The starting design was a 121-residue nanobody (VHH) modelled against a DUF6957 domain-containing protein from Pseudomonadaceae, with all three CDR loops resting on the target.

Target sequence: MPTLNEMTNLLFGDGEPMQGATFTLEEAIEQAKTYATHKPFRIVRDWIWADLDVGEKIALDLESRGTNPVMVYAHEVMYDSTSRFEPGNWVRTTPLIRFTPPGFFETRNTVYVLIGEGKRKTTSLDAIMSIH

Starting design: QVQLVESGGGMVQPGGSLRLSCAASGFTFDDYYMSWVRRAPGKGPEWVSVIYDIADYPSYADSVEGRFTISRDNAKNTLYLQMNSLKPEDTALYYCARDDGGSSPDYFEYWGQGTQVTVSS

In silico complex, binder last:
């Protein structure tokens, strides 16, 4: 169980600035349609690139699945190609498969377009899984 | 094609226990967060618990923490919820859901039919 302090630091604490794509929303949608030909996509802002501080066993398991120990939490979904998320909702991704500049964060089932400035942090898997 | 089928509900007295199961088919079970969501009479969906496949990292709503245990068996494509120390306020229709990006349960695309849990004297 993460502490209240760990959760507060993850969601609202300082982190290393990280620049995503500088697209407008309309540009992001057009770029995502070109990039994500076989997957749904979501445009997100105010996001946190979370490097997961996991042990060797978990890291190897993630690697065996073709993923990296990275997730994104975004405070705001601006657009969802499936129309399931409304603007203003938050989202937590599953682990990263591939990141393509300037902001395409691809997971197994979804491409997230990271817009504007975000933060990069190291966090535990327990902390990010406790967001709800 | 995606199917989620819950079972294991029933009537119990306060303090009792139940174990819910959810059989999943039609998708790669290991690739998704799986969640339990409940809907009490006259209320909207309330998230109960989530589990991601890797290293059994579960999380729980405050109202059930310490009493409920979520687990999954990827070899059987089955999700479980062990419910102990049940209270009348746990009375609800319980659903398993495929969670493809946490936020509100209103946004989960695939749900089962639900299994009824009733806790009363």
């Amino acid at each position: 169980m993460p502490t209240l302090n760990e959760m507060t630091n993850l969601l609202f604490g300082d982190g290393e600035p990280m620049q995503g794509a500088t697209f407008t929303l309309e540009e992001a949608i057009e770029q995502a349609k070109t990039y994500a030909t076989h997957k749904p996509f979501r445009i997100v802002r105010d996001w946190i690139w979370a490097d997961l501080d996991v042990g060797e066993k978990i890291a190897l398991d993630l690697e065996s699945r073709g993923t990296n120990p990275v997730m994104v939490y975004a405070h705001e979904v601006m657009y969802d190609s499936t129309s399931r998320f409304e603007p203003g909702n938050w989202v937590r991704t599953t682990p990263l498969i591939r990141f393509t500049p300037p902001g395409f964060f691809e997971t197994r089932n979804t491409v997230y377009v990271l817009i504007g400035e975000g933060k990069r942090k190291t966090t535990s898997l327990d902390a990010i899984m406790s967001i709800h | 094609q995606v199917q989620l089928v819950e079972s294991g509900g029933g009537m119990v007295q306060p303090g009792g226990s139940l174990r819910l199961s959810c059989a999943a088919s039609g998708f790669t079970f290991d690739d998704y967060y799986m969640s339990w969501v409940r809907r009490a009479p006259g209320k909207g969906p309330e998230w109960v618990s989530v589990i991601y496949d890797i290293a059994d990292y579960p999380s729980y709503a405050d109202s059930v923490e310490g009493r409920f245990t979520i687990s999954r068996d990827n070899a059987k494509n089955t999700l479980y919820l062990q419910m102990n120390s049940l209270k009348p306020e746990d009375t609800a229709l319980y659903y398993c859901a495929r969670d493809d990006g946490g936020s509100s349960p209103d946004y989960f695309e695939y749900w089962g039919q639900g299994t009824q849990v009733t806790v009363s004297s």

All structures and binding effects described here were computed, and none was measured. Residues are numbered sequentially along each chain, not by an antibody scheme.

CDR1 met target Arg108 and Asn109 and reached Thr93 and Thr94. CDR2 covered a largely hydrophobic helical surface that included target Ile58, Leu62, Leu125 and Met129. CDR3 lay along the target loop from Arg84 to Arg92 and formed salt bridges with target Arg42 and Arg84. Each variant was made from, and compared with, the best design so far, termed the template.

When Gly102Val was introduced into the starting design, predicted binding improved. In CDR3, the glycine's backbone hydrogen bond to target Arg92 gave way to valine packing against target Phe85, while binder Ser103 shifted from Phe85 toward target Asn89. Hydrophobic contact with the aromatic ring may have supplied the gain. This variant became the template.

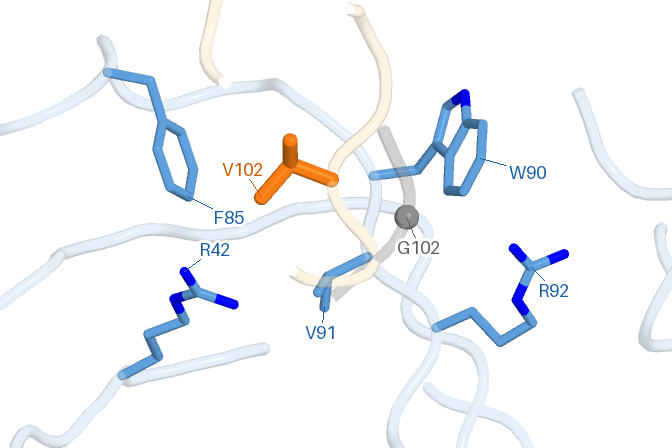
Gly102Val near target Arg42, Phe85, Trp90 and Arg92, with the old residue in gray, the new one in orange and target residues in blue. Dashes in these pictures mark polar contacts in a single prediction; a bond that most other predictions lack is treated as absent in the text.

Against the target, the Asp31Asn+Tyr32Phe+Val50Leu+Gly101Pro variant was predicted to perform far worse than the template. It could not be placed reliably, so its contacts were unknown. Chemically, the edits removed the charge that paired with target Arg108, a hydroxyl available to target Asn109 and a backbone NH beside target Arg92, and enlarged a side chain against target Met129. No single edit could be blamed.

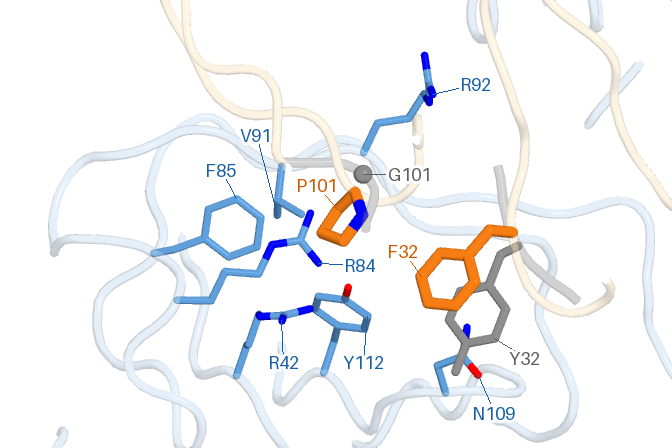
Gly101Pro and Tyr32Phe, with target Arg42, Phe85, Arg92 and Asn109.

Following Ala55Val, modelled binding was essentially unaltered. The CDR2 alanine had only grazed target Ile58, whereas valine rested against target Leu125. This added hydrophobic contact brought no evident benefit, and the template was retained.

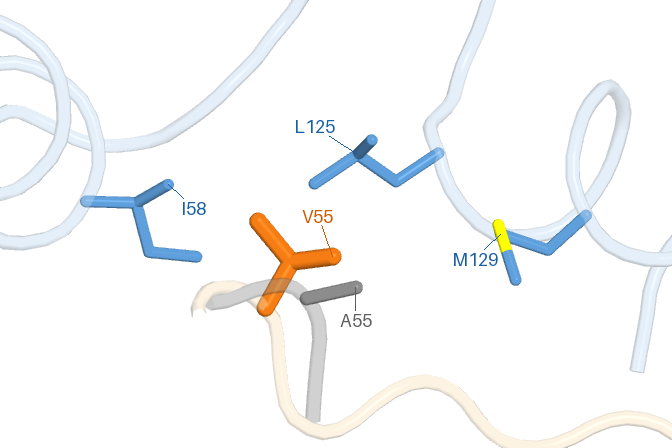
Ala55Val beside target Ile58, Leu125 and Met129.

With Ser103Phe, the binder was predicted to underperform the template by a wide margin. The serine had hydrogen-bonded to target Asn89 and paired backbone to backbone with target Trp90, lying close against both. The variant had no dependable binding geometry, but a bulky ring plausibly could not fit where the small polar side chain had sat.

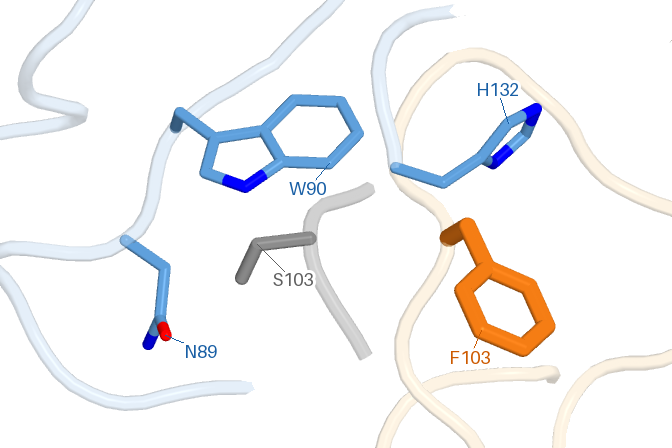
Ser103Phe overlaid on the template's pose, with target Asn89, Trp90 and His132.

By the model's reckoning, the Asp31Ser variant was about as good a binder as the template. Serine gave up the salt bridge to target Arg108 but stayed against that residue and gained hydrogen bonding to target Asn109. The polar interactions may have offset each other, and the edit was not kept.

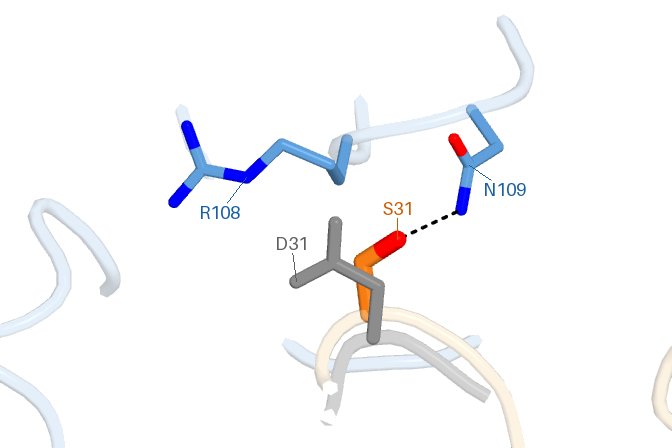
Asp31Ser beside target Arg108 and Asn109.

Against the template, Asp31Glu+Tyr52Ser+Gly101Ala+Ser103Asp was predicted to yield a far poorer binder. Binder Glu31 did not preserve the salt bridge to target Arg108, and Ser52 lost the tyrosine's packing against target Thr94, Pro95 and Met129. In CDR3, backbone hydrogen bonding at position 101 moved from target Arg92 to Arg84, and Asp103 touched target Phe85 and Trp90 without the serine's hydrogen bonds. Binder Val102 also shifted from target Phe85 to Arg92. The cost could not be apportioned among these changes.

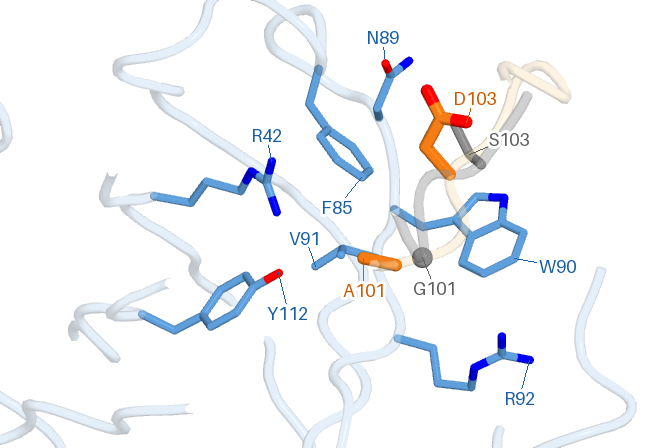
Gly101Ala and Ser103Asp, with target Phe85, Asn89, Trp90 and Arg92.

When Asp99Ser+Tyr107Gly+Phe108Tyr+Glu109Asp was introduced, computed binding improved. Binder Gly107 gave up the tyrosine's contacts with target Phe85 and Asn89 almost entirely, and Asp109 replaced a salt bridge to target Arg84 with a backbone hydrogen bond. Before and after, binder position 99 made no persistent contact and position 108 only brushed that arginine. Elsewhere, binder Tyr33 and Asp100 gained hydrogen bonds to target Arg92 and Thr110, respectively, and Val102 moved from target Phe85 to Trp90, although backbone bonds to target Arg42 and Arg92 were lost. The edited residues' own contacts did not explain the gain, which may have reflected a resettling of CDR3. All four edits were carried forward.

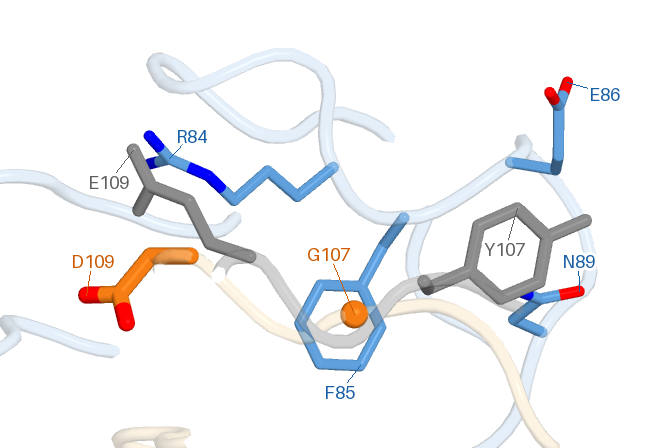
Tyr107Gly and Glu109Asp, with target Arg84, Phe85, Glu86 and Asn89.

The Asp106Leu variant performed worse than the new template in the prediction. Aspartate had lain at the fringe of target Arg84, Glu86 and Asn89, whereas leucine found no lasting partner. Binder Ser104 gained contacts with target Asn89 and Trp90, so the contacts gave no clear explanation. A hydrophobic side chain may have been ill suited to this polar edge.

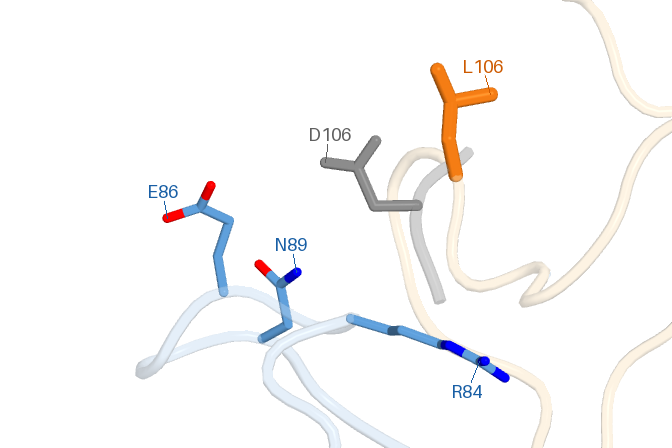
Asp106Leu near target Arg84, Glu86 and Asn89.

Following Asp31Phe+Val102Gly+Ser103Asp+Asp109Gln, predicted binding was greatly reduced. Binder Phe31 could not form the salt bridge to target Arg108, Gly102 lost the valine's hold on target Trp90 and Arg92, and Gln109 lacked the backbone hydrogen bond to target Arg84. Binder Asp103 left target Phe85 and the Trp90 backbone for a salt bridge with Arg92. Neither that pairing nor some new CDR2 packing appeared to compensate for the combined losses.

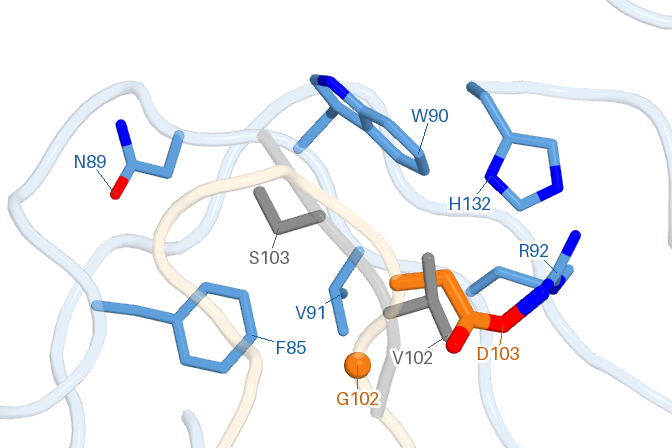
Val102Gly and Ser103Asp, with target Phe85, Trp90, Arg92 and His132.

With Gly101Ala alone, the binder was predicted to outperform the template. Glycine had only skimmed target Arg42, Phe85, Val91, Arg92 and Tyr112, whereas the alanine methyl settled against Phe85. Binder Ser104 also gained packing with target Trp90, and Gly107 a backbone hydrogen bond to target Arg84. The methyl probably filled a small gap and may have steadied the loop. The edit entered the template, although it had earlier been part of a much poorer combination on a different background.

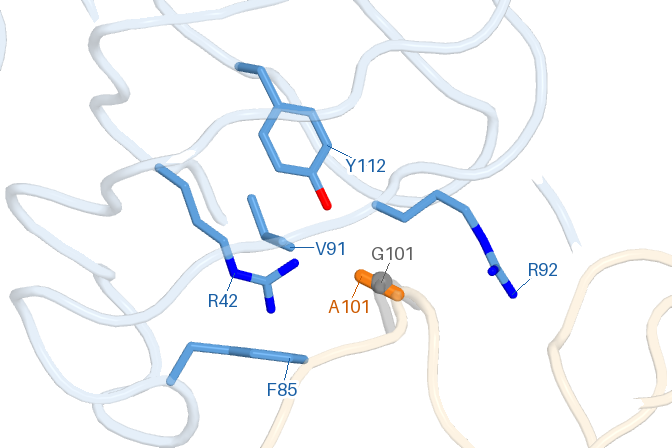
Gly101Ala among target Arg42, Phe85, Val91, Arg92 and Tyr112.

By the model's reckoning, the Ser103Val variant was a weaker binder than the template. Valine kept contact with target Phe85 and added Asn89, but had no hydroxyl to bond to the backbone of target Trp90. The extra packing was apparently worth less than that hydrogen bond.

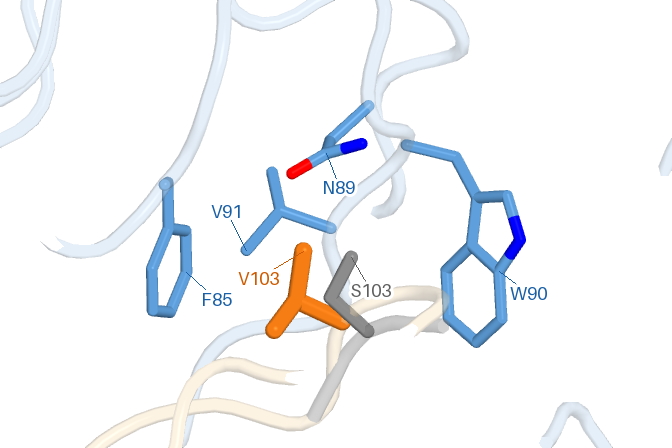
Ser103Val beside target Phe85, Asn89, Trp90 and Val91.

Against the template, Ser103Asp was predicted to leave the nanobody a far poorer binder. Aspartate lay against target Phe85 and Trp90 but lost the hydrogen bond to the Trp90 backbone. A carboxylate cannot donate a hydrogen bond as serine can, and shielding its charge among aromatic rings was probably costly. The edit may therefore have contributed to the losses in the earlier combinations containing it.

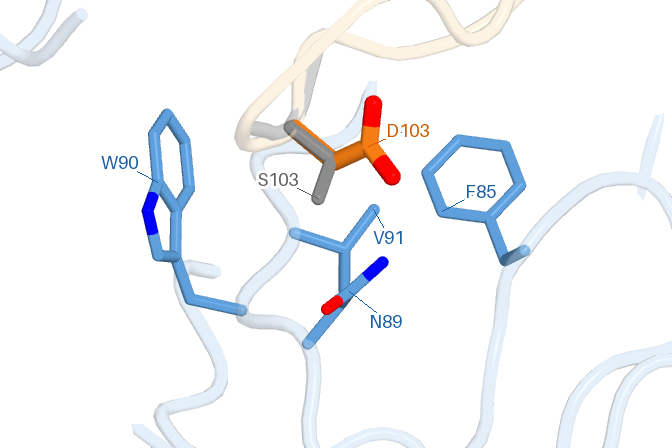
Ser103Asp beside target Phe85, Asn89, Trp90 and Val91.

When Tyr57Asn+Asp100Leu+Ala101Glu+Ser104Arg was introduced, modelled binding was greatly weakened. Binder Asn57 kept target Met129 but no longer reached Leu125 or Asp126. Binder Leu100 touched target Asn109, forfeiting the aspartate's salt bridges to target Arg42 and Arg84 and its hydrogen bond to Thr110, while binder Tyr32 lost its bond to Asn109. Binder Glu101 took over those arginines and hydrogen-bonded to target Tyr112, and Arg104 stayed against target Trp90. Relocating the negative charge was thus insufficient in this combination.

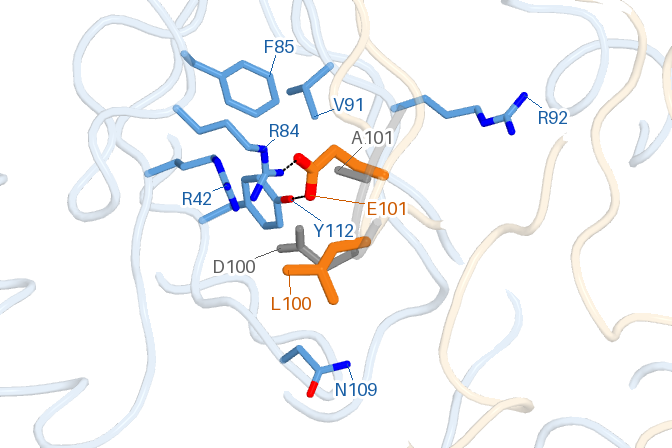
Ala101Glu and Asp100Leu, with target Arg42, Arg84, Phe85, Asn109 and Tyr112.

The Ser104Lys variant was predicted to perform on par with the template. Lysine rested against target Trp90 as serine had, suggesting room for a long, charged side chain but no reward for it. Serine was retained.

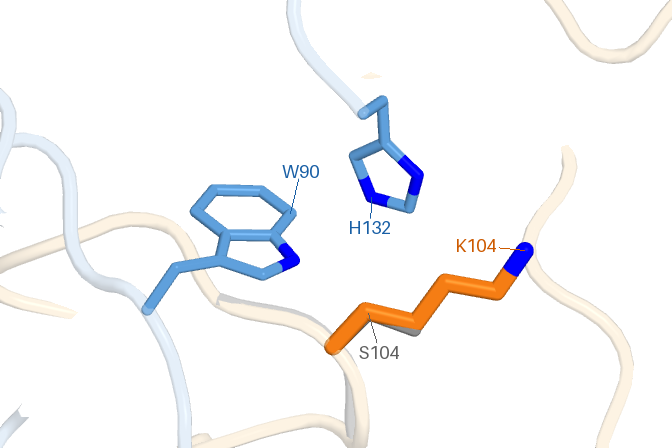
Ser104Lys near target Trp90 and His132.

Following Asp31Gln+Asp53Tyr+Val102Glu+Asp109Tyr, computed binding was sharply reduced, and no trustworthy complex emerged. The edits removed the acidic partners of target Arg108 and Arg65, put a charge where valine had lain against target Trp90, Arg92 and His132, and enlarged the residue beside target Arg84. Any of these could have contributed.

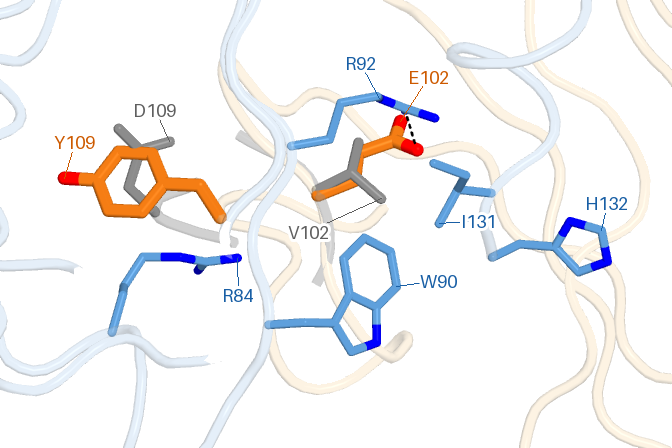
Val102Glu and Asp109Tyr, with target Arg84, Trp90, Arg92 and His132.

The best design overall carried Asp99Ser+Gly101Ala+Gly102Val+Tyr107Gly+Phe108Tyr+Glu109Asp, all in CDR3. It was predicted to bind far better than the starting design, and its interface was modelled with confidence.

Final design: QVQLVESGGGMVQPGGSLRLSCAASGFTFDDYYMSWVRRAPGKGPEWVSVIYDIADYPSYADSVEGRFTISRDNAKNTLYLQMNSLKPEDTALYYCARSDAVSSPDGYDYWGQGTQVTVSS

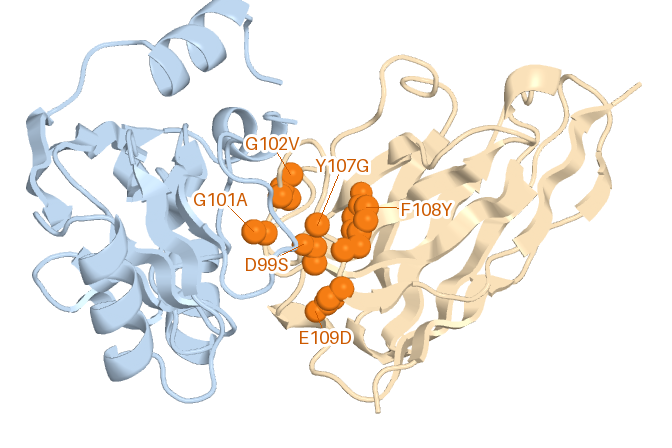
The final complex, with the target in pale blue, the binder in pale orange and side chains that differ from the start as orange spheres.

For this target, the predictions favored a CDR3 fitted closely to target Phe85, Trp90 and Arg92. Single edits supported compact hydrophobic residues at binder positions 101 and 102, alanine and valine respectively, and a small hydrogen-bond donor at 103, where serine bonded to the target Trp90 backbone. Around this core, acidic residues met the target's arginines: binder Asp100 paired with Arg42 and Arg84, Asp53 with Arg65, and Asp31 with Arg108. Binder Tyr32, Tyr33 and Tyr52 covered target Asn109 and the stretch from Arg92 to Pro95, while binder Ile54 and Tyr57 supplied hydrophobic bulk against the helices. The case for these surrounding residues rested on modelled contacts and, for some, combined edits, and serine served about as well at position 31.

The predictions were indifferent to valine at binder position 55 and lysine at 104. They disfavored phenylalanine, aspartate and, less severely, valine at 103, as well as leucine at 106 and combinations that stripped acidic or aromatic contacts from CDR1 or CDR2 while also altering the CDR3 core.